Scientist: The target is a bacterial relaxase/mobilization nuclease domain protein.

Target sequence: MGATITSKGRKKNLSSLLQYAANPSKKEKCVAVSGINCSDDSEEALQEMNLVRTKMNKSKDIAQAFHVIHSFDKSTSKELSIDKMHEIAVEFAEKAFPNSQIIVASHNDKDHFHSHLVINNINMETCKRLRIDPKDLELMRKINDQVLNEHGLESVNNEYYENLEKRTNLYSNDPSKMKYGKINYQEFV

Starting binder: SDEEEDYELEDLLFNMPEKFLPALRRVMRRRRARNAQGDAEEAREDEFYFEQLLENFLFFMREELAQ

In silico complex, binder last:
Amino acid sequence: MGATITSKGRKKNLSSLLQYAANPSKKEKCVAVSGINCSDDSEEALQEMNLVRTKMNKSKDIAQAFHVIHSFDKSTSKELSIDKMHEIAVEFAEKAFPNSQIIVASHNDKDHFHSHLVINNINMETCKRLRIDPKDLELMRKINDQVLNEHGLESVNNEYYENLEKRTNLYSNDPSKMKYGKINYQEFV
Amino acid sequence: SDEEEDYELEDLLFNMPEKFLPALRRVMRRRRARNAQGDAEEAREDEFYFEQLLENFLFFMREELAQ
């Protein structure tokens, strides 16, 4: 039972991202929205995020937001309530991105429950833009496991990814296996 | 757009895993061809995103793949 993290990186258009996440055209997709250090109303959050970013922005980086997806596996998505899964996603967001303005919008229109974290591209404490690289992804995965454990769930995410890294060292002998950090996609299609 | 393609890949990952890998391969091939003459940072970001999607697919399918 576990959950995955996807960092989609920098996004130039905060408004369109908030619409996709919190106010999709198929309204039934989005079942919960929370604001962290901002309003839970997407239009108000947009205004708040734009104001903070433009007042603090000294960078040439034109990106307005980061987009992270927190996704439960299929079995967990069937066992936990919507409210519990949204709560876990919010707690993950608070711990992974301290002092950030975040909209957490949870979707339940697929087999995997997933939450879009729309994160303003400025940290309110450091006044620096966000940066997410592979080392930061590793930390986010550890935080996710901690949050799951605090909710009485066993997480295999850290153990799974550590084992995947070990398999990477064996990859030269089995071309159908994936390597952590370098992937041979041809062998799956 | 790239965003719409990403959303389609994610939808497949979350609901139709049998169609995910062919779709991922098609998107990767097209973006790699475009990125070969473009911004190196954008290319690196695309590859990091694709790697994460595949890792997440492997995790979601871990029991099926262990057989």

All structures and binding effects discussed here are computed predictions, and none is measured.

What do Y7L and F14Y do in the binder's first helix?

Colleague: Predicted affinity is lower. Leu7 only grazes target Tyr20, which Tyr7 packs against. Tyr14 stays beside target Ser71 and His112 but loses the phenylalanine's packing with Lys110 and His114 and its backbone hydrogen bonds to Asp111 and His112. Either loss could matter, and the starting design remains the baseline.

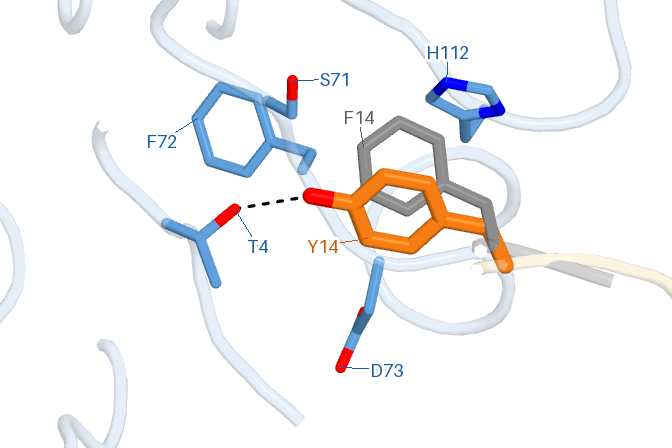
F14Y near target Ser71 and His112, with the old binder laid onto the new pose, the old side chain gray, the new one orange and target residues blue. These views use one predicted model apiece and draw its polar contacts as dashes; only those that persist from model to model count as bonds in the text.

Scientist: How about D6A, L24Y and E41D, one in each helix?

Colleague: The predicted effect is strongly negative. Ala6 gives up the aspartate's contact with target Lys8, and the shorter Asp41 loses the glutamate's salt bridge to target Arg10. Tyr24 gains packing against target Phe188, apparently too little to compensate for loosening the hold on those basic residues.

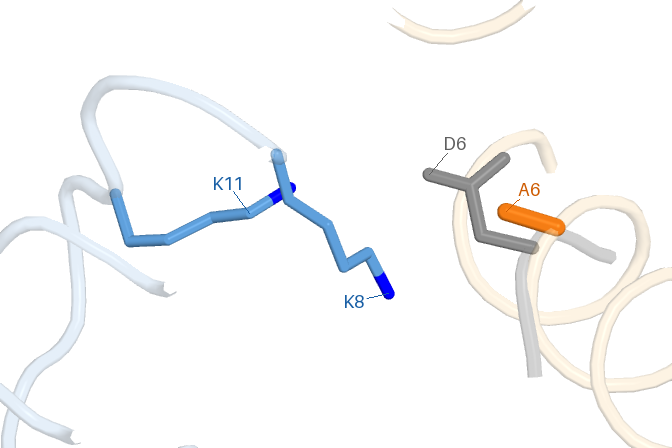
D6A beside target Lys8 and Lys11.

Scientist: What happens with P22A and L54P?

Colleague: That design is far less likely to bind, by the model, and has no reliable placement on the target. In the baseline, Pro22 of the second helix only brushes target Val189, while Leu54 of the third lies against target Ile183 and Tyr185. Proline cannot donate a backbone hydrogen bond, so Pro54 may distort its helix.

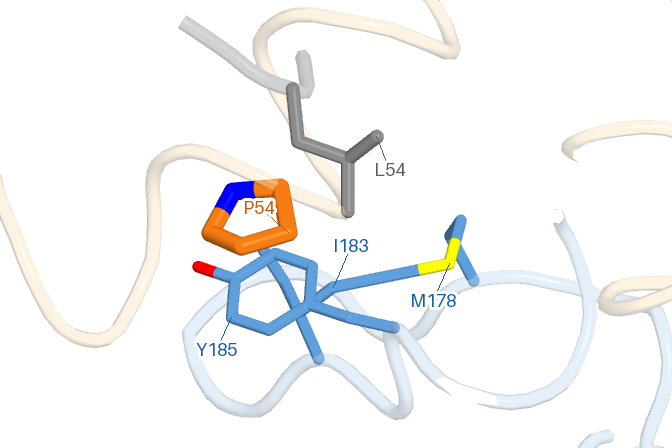
L54P laid onto the earlier pose, near target Met178, Ile183 and Tyr185.

Scientist: And L21K with E51D?

Colleague: Predicted affinity is much lower, with no dependable bound structure. Binder Leu21 normally rests on target Phe188, whereas Glu51 hardly reaches target Tyr185. Putting a charge at a hydrophobic contact is a plausible cost, though the two substitutions cannot be separated here.

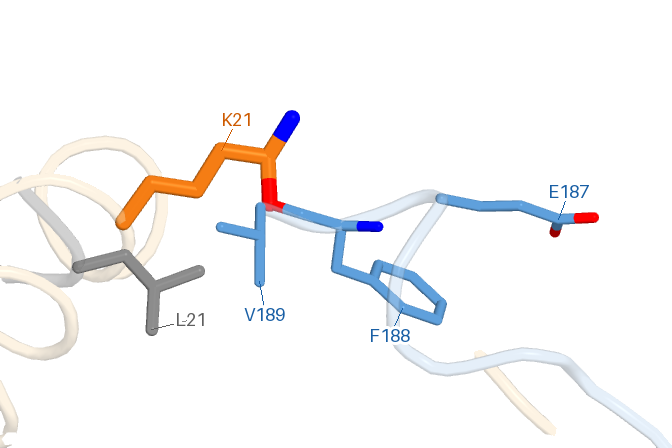
L21K beside target Glu187, Phe188 and Val189.

Scientist: What comes of D11P, N15H and L58Y?

Colleague: They are predicted to destabilize the complex greatly, leaving its arrangement uncertain. In the baseline, Asp11 and Asn15 both contact target Lys110, and Asn15 hydrogen-bonds to the backbone of target Asp111. Proline may bend the first helix, and histidine may not reproduce that bond. Binder Leu58 only skims target Tyr160, so the tyrosine's part is unclear.

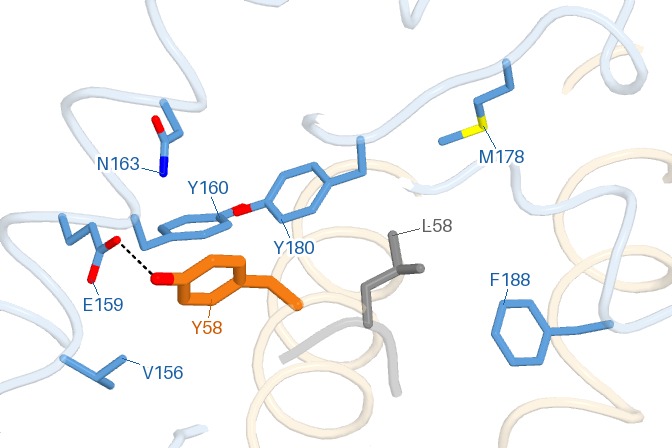
L58Y among target Val156, Tyr160 and Tyr180.

Scientist: What about F48I and Q52F in the third helix?

Colleague: By the model, binding is much less likely, and no trustworthy pose emerges. Binder Phe48 ordinarily covers target Asp133, Pro134 and Leu137, while Gln52 lies along target Thr6 and Ser7 and hydrogen-bonds to the Ser7 backbone. Isoleucine lacks the broad ring, and a phenylalanine side chain cannot make that bond, so both could contribute.

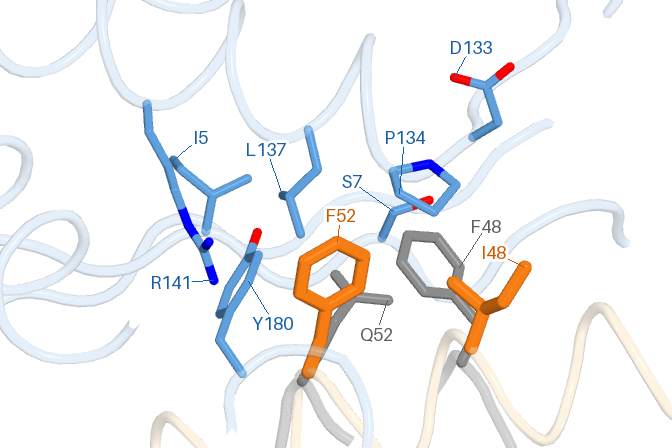
Q52F and F48I laid onto the earlier pose, near target Ser7, Pro134 and Leu137.

Scientist: How does a design with E51D, F59N and F60L fare?

Colleague: Its predicted affinity is far lower, and the binder shifts. Phe59 spans target Gly2, Thr4, Val156 and Tyr160, but the small, polar Asn59 keeps only Val156. Leu60 just grazes target Thr4 and Asp73, where Phe60 packs, and Asp51 stays peripheral. Removing neighboring rings together probably sacrifices too much buried surface.

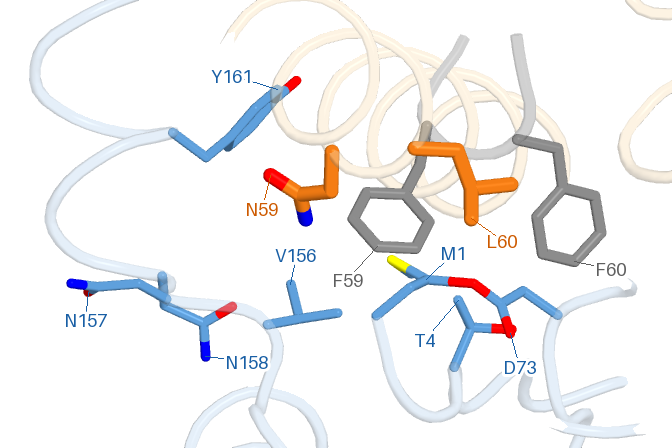
F59N and F60L near target Thr4, Asp73 and Val156.

Scientist: Suppose F60L is paired with Y7E.

Colleague: The predicted effect is positive, and this becomes the baseline. Glu7 still lies against target Tyr20, and Leu60 keeps target His112 while releasing Thr4 and Asp73. The first helix trades contacts: Glu10 leaves target Lys8 and hydrogen-bonds to Tyr20, Asp6 forms a salt bridge with target Lys8, and Glu3 bonds to the backbone of target Lys12. Neither substitution earns the credit alone, but tolerance of Leu60 here makes F59N a stronger suspect in the previous design.

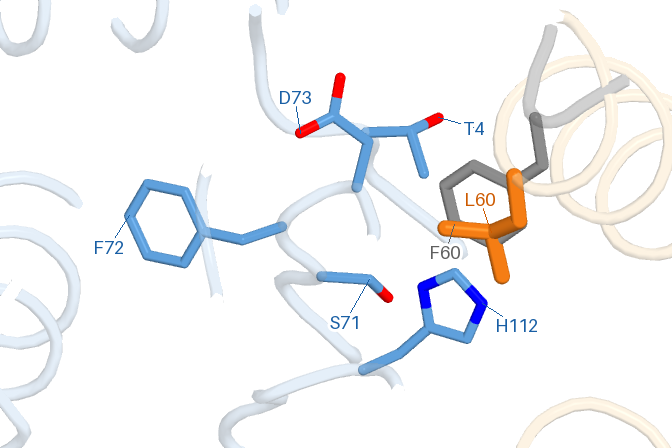
F60L beside target Thr4, Asp73 and His112.

Scientist: From that baseline, what do F48L and E51R do?

Colleague: They are predicted to destabilize the complex severely, and the binder cannot be placed with confidence. Its Glu51 has no stable contact to lose, but Phe48 covers target Ile132, Asp133, Pro134 and Leu137. Leucine is also hydrophobic, which suggests that the ring's size and shape matter.

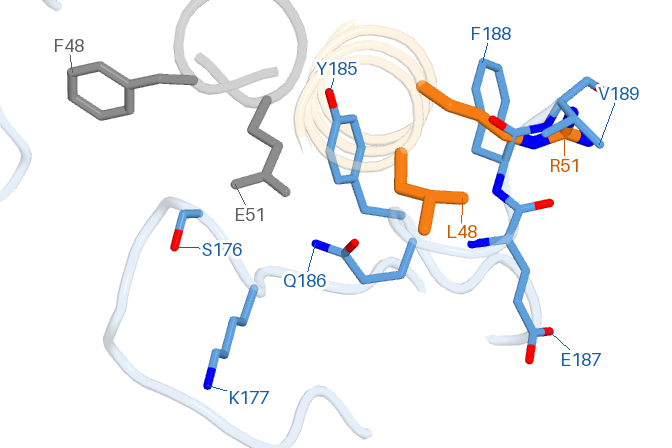
E51R and F48L laid onto the earlier pose, with target Tyr185, Glu187 and Phe188.

Scientist: And Y49F, E55D and L60N?

Colleague: Predicted affinity is much lower. Phe49 keeps target Lys8 but loses Thr6, although Asp55 retains the salt bridge to target Arg141 and Asn60 still meets target His112. The pose shifts, bringing binder Glu7 near the like-charged target Asp109. That repulsion and the polar side chain at 60 are possible costs.

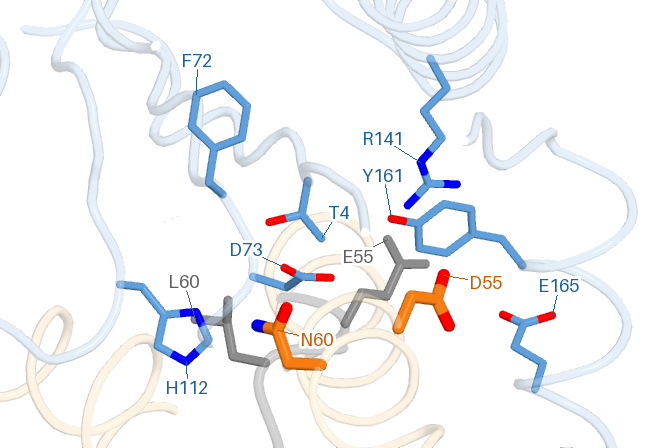
E55D and L60N near target His112, Arg141 and Tyr161.

Scientist: What is the result of F48E, L58M and E64I?

Colleague: The predicted effect is very negative, without a credible bound arrangement. In the baseline, Leu58 sits against target Leu164, Met178 and Tyr180, and Glu64 scarcely meets target Lys74. Glu48 would put a charge where the ring covers target Pro134 and Leu137, which seems the likeliest problem.

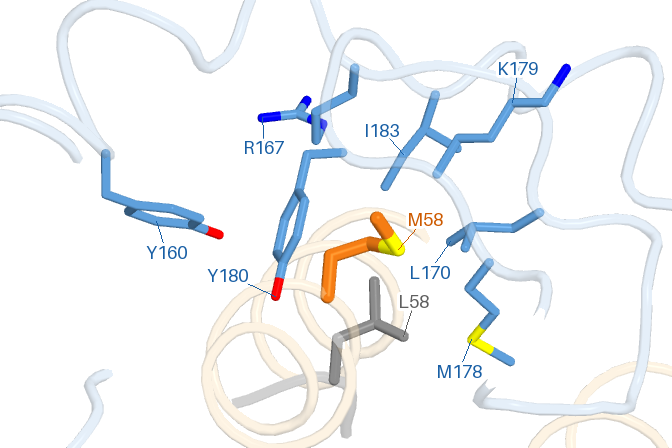
L58M among target Tyr160, Met178 and Tyr180.

Scientist: How do E7R and E51D compare with the baseline?

Colleague: That design is far less likely to bind, by the model. Arg7 keeps target Tyr20 and adds a hydrogen bond to Ser16, but binder Glu10 loses its bond to Tyr20. Reversing the charge may suit this lysine-rich region poorly. Position 51 has no steady contact before or after, so contacts cannot explain any effect there, though aspartate generally favors helices less than glutamate.

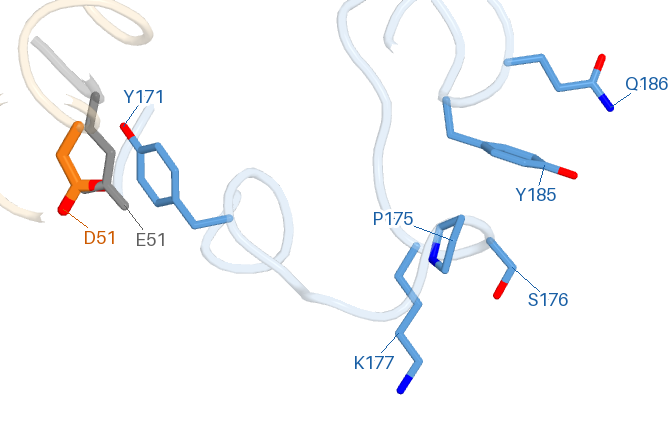
E51D with target Tyr171, Lys177 and Tyr185.

Scientist: What about R44E and L54F?

Colleague: Predicted affinity is higher, and both join the baseline. Leu54 contacts target Met178, whereas Phe54 reaches target Ile183, Asn184, Tyr185 and Phe188, plausibly because a ring fits that aromatic patch. The binder shifts, and its Glu7 gains a salt bridge to target Lys29. Position 44 has no lasting contact either way, but its charge could act indirectly.

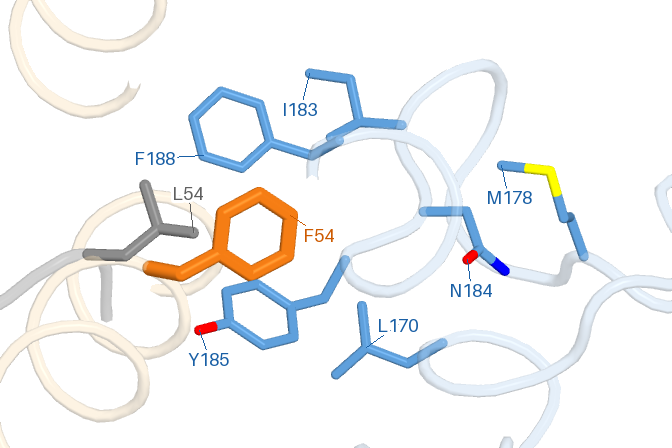
L54F among target Ile183, Asn184, Tyr185 and Phe188.

Scientist: What do R30E, E51R and N56A do?

Colleague: Together they are predicted to stabilize the complex, and they carry forward. Arg51 lies against target Tyr185, as Glu51 does, and position 30 stays off the interface. Ala56 surrenders the asparagine's hydrogen bonds to target Thr6 and Tyr161. The pose shifts, with binder Asp6 gaining a salt bridge to target Lys11, and Glu10 engaging target Tyr20 and Ile69. Small, helix-favoring alanine might let the binder settle differently, but the direct contacts do not explain the gain.

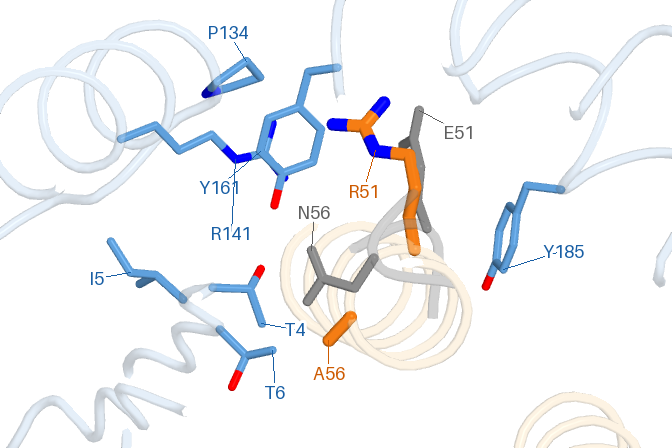
N56A and E51R with target Thr4, Thr6, Tyr161 and Tyr185.

Scientist: And E45R, L53K and E55S?

Colleague: Predicted affinity is far lower, and the binder's position is unresolved. Its Glu45 and Glu55 normally form salt bridges with target Arg10 and Arg141, respectively, while Leu53 rests on target Thr6. Removing both acids and adding positive charges probably turns attraction into repulsion.

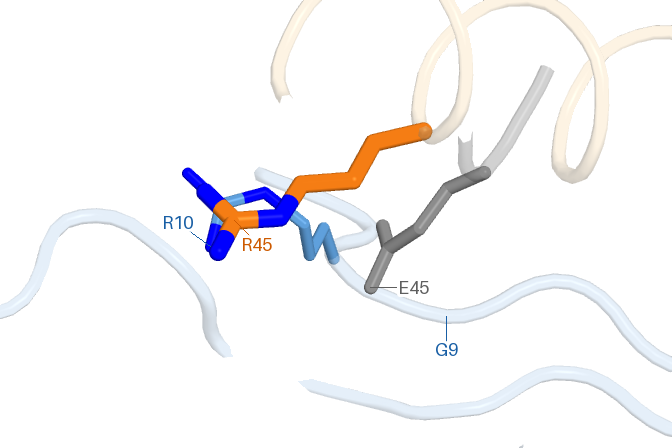
E45R laid onto the earlier pose, beside target Gly9 and Arg10.

Scientist: How about R32S, L53Y and F59W?

Colleague: The predicted effect is strongly negative. Trp59 adds packing with target Asp73 and Tyr161 but lacks the backbone hydrogen bond from Phe59 to target Tyr160. Tyr53 engages target Lys8 in place of Thr6, and Ser32 loses only glancing contacts. Meanwhile, binder Asp39, Glu42 and Asp46 lose salt bridges to target Arg10, Lys12 and Lys8, which may outweigh what the larger rings add.

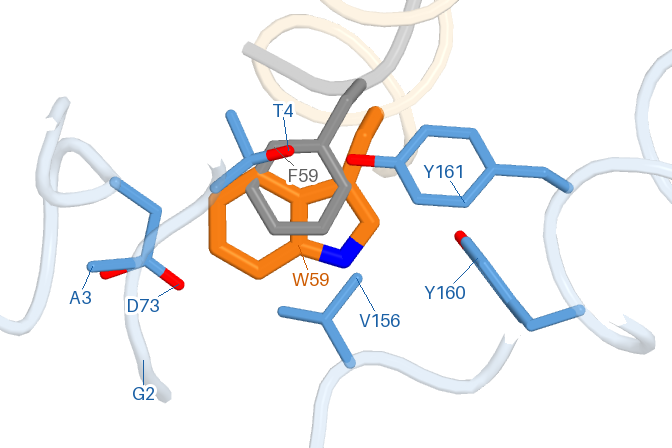
F59W among target Thr4, Asp73, Val156, Tyr160 and Tyr161.

Scientist: What happens with L24W and R62S?

Colleague: The design is less likely to bind, by the model. Trp24 keeps target Phe188 and adds Tyr185, but binder Met28 loses that same tyrosine. Ser62 cannot replace the arginine's salt bridge to target Asp73, so the design seems to exchange one packing contact for another while giving up a charge pair.

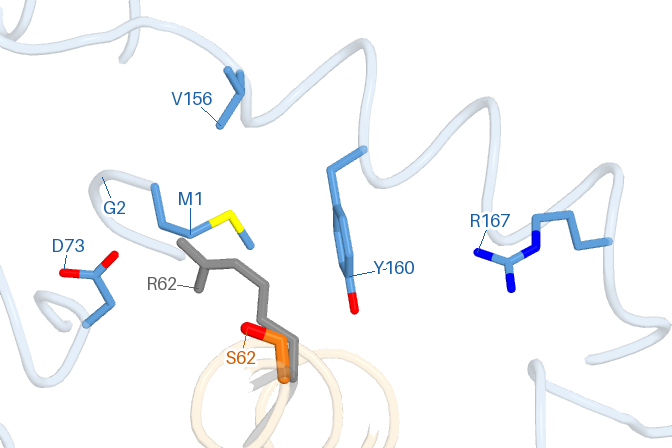
R62S near target Met1, Gly2 and Asp73.

Scientist: Which design comes out best overall?

Colleague: The baseline carrying Y7E, R30E, R44E, E51R, L54F, N56A and F60L. Its predicted affinity is much higher than the starting design's, and its interface is modelled with confidence.

Final binder: SDEEEDEELEDLLFNMPEKFLPALRRVMRERRARNAQGDAEEAEEDEFYFRQLFEAFLFLMREELAQ

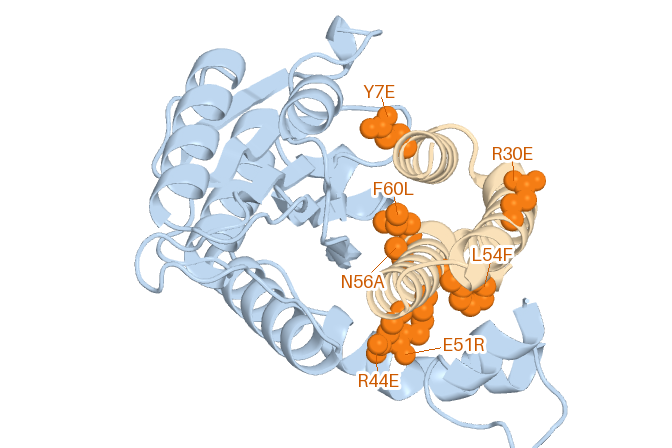
The whole final complex, with the target pale blue, the binder pale orange and side chains that differ from the start as orange spheres.

Scientist: So what does this target want from a binder?

Colleague: The predictions favor a third helix that carries most of the interface, though the substitutions come in groups, so each position's role is inferred. Phenylalanine suits position 48 over target Pro134 and Leu137, position 54 against target Tyr185 and Phe188, and position 59 between the target's N-terminus and Tyr160. Binder Gln52 supplies hydrogen bonding to target Ser7, while alanine at 56 and leucine at 53 and 60 suffice.

Around that core, they favor complementary charges: binder acids at 6, 39, 41, 42, 45 and 46 facing target Lys8, Arg10, Lys11, Lys12 and Arg131, with Glu55 paired to target Arg141 and Arg62 to target Asp73. The first helix presents Glu7 and Glu10 to target Tyr20 and Phe14 to target Ser71 and His114. The second lays hydrophobic Leu21, Leu24 and Met28 over target Tyr185 and Phe188.

The predictions disfavor designs that replace Phe48 or Phe59, put proline at 11 or 54, introduce charge at hydrophobic contacts, or remove the acids facing the target's basic residues. Larger rings are no sure gain, especially when salt bridges are lost alongside them.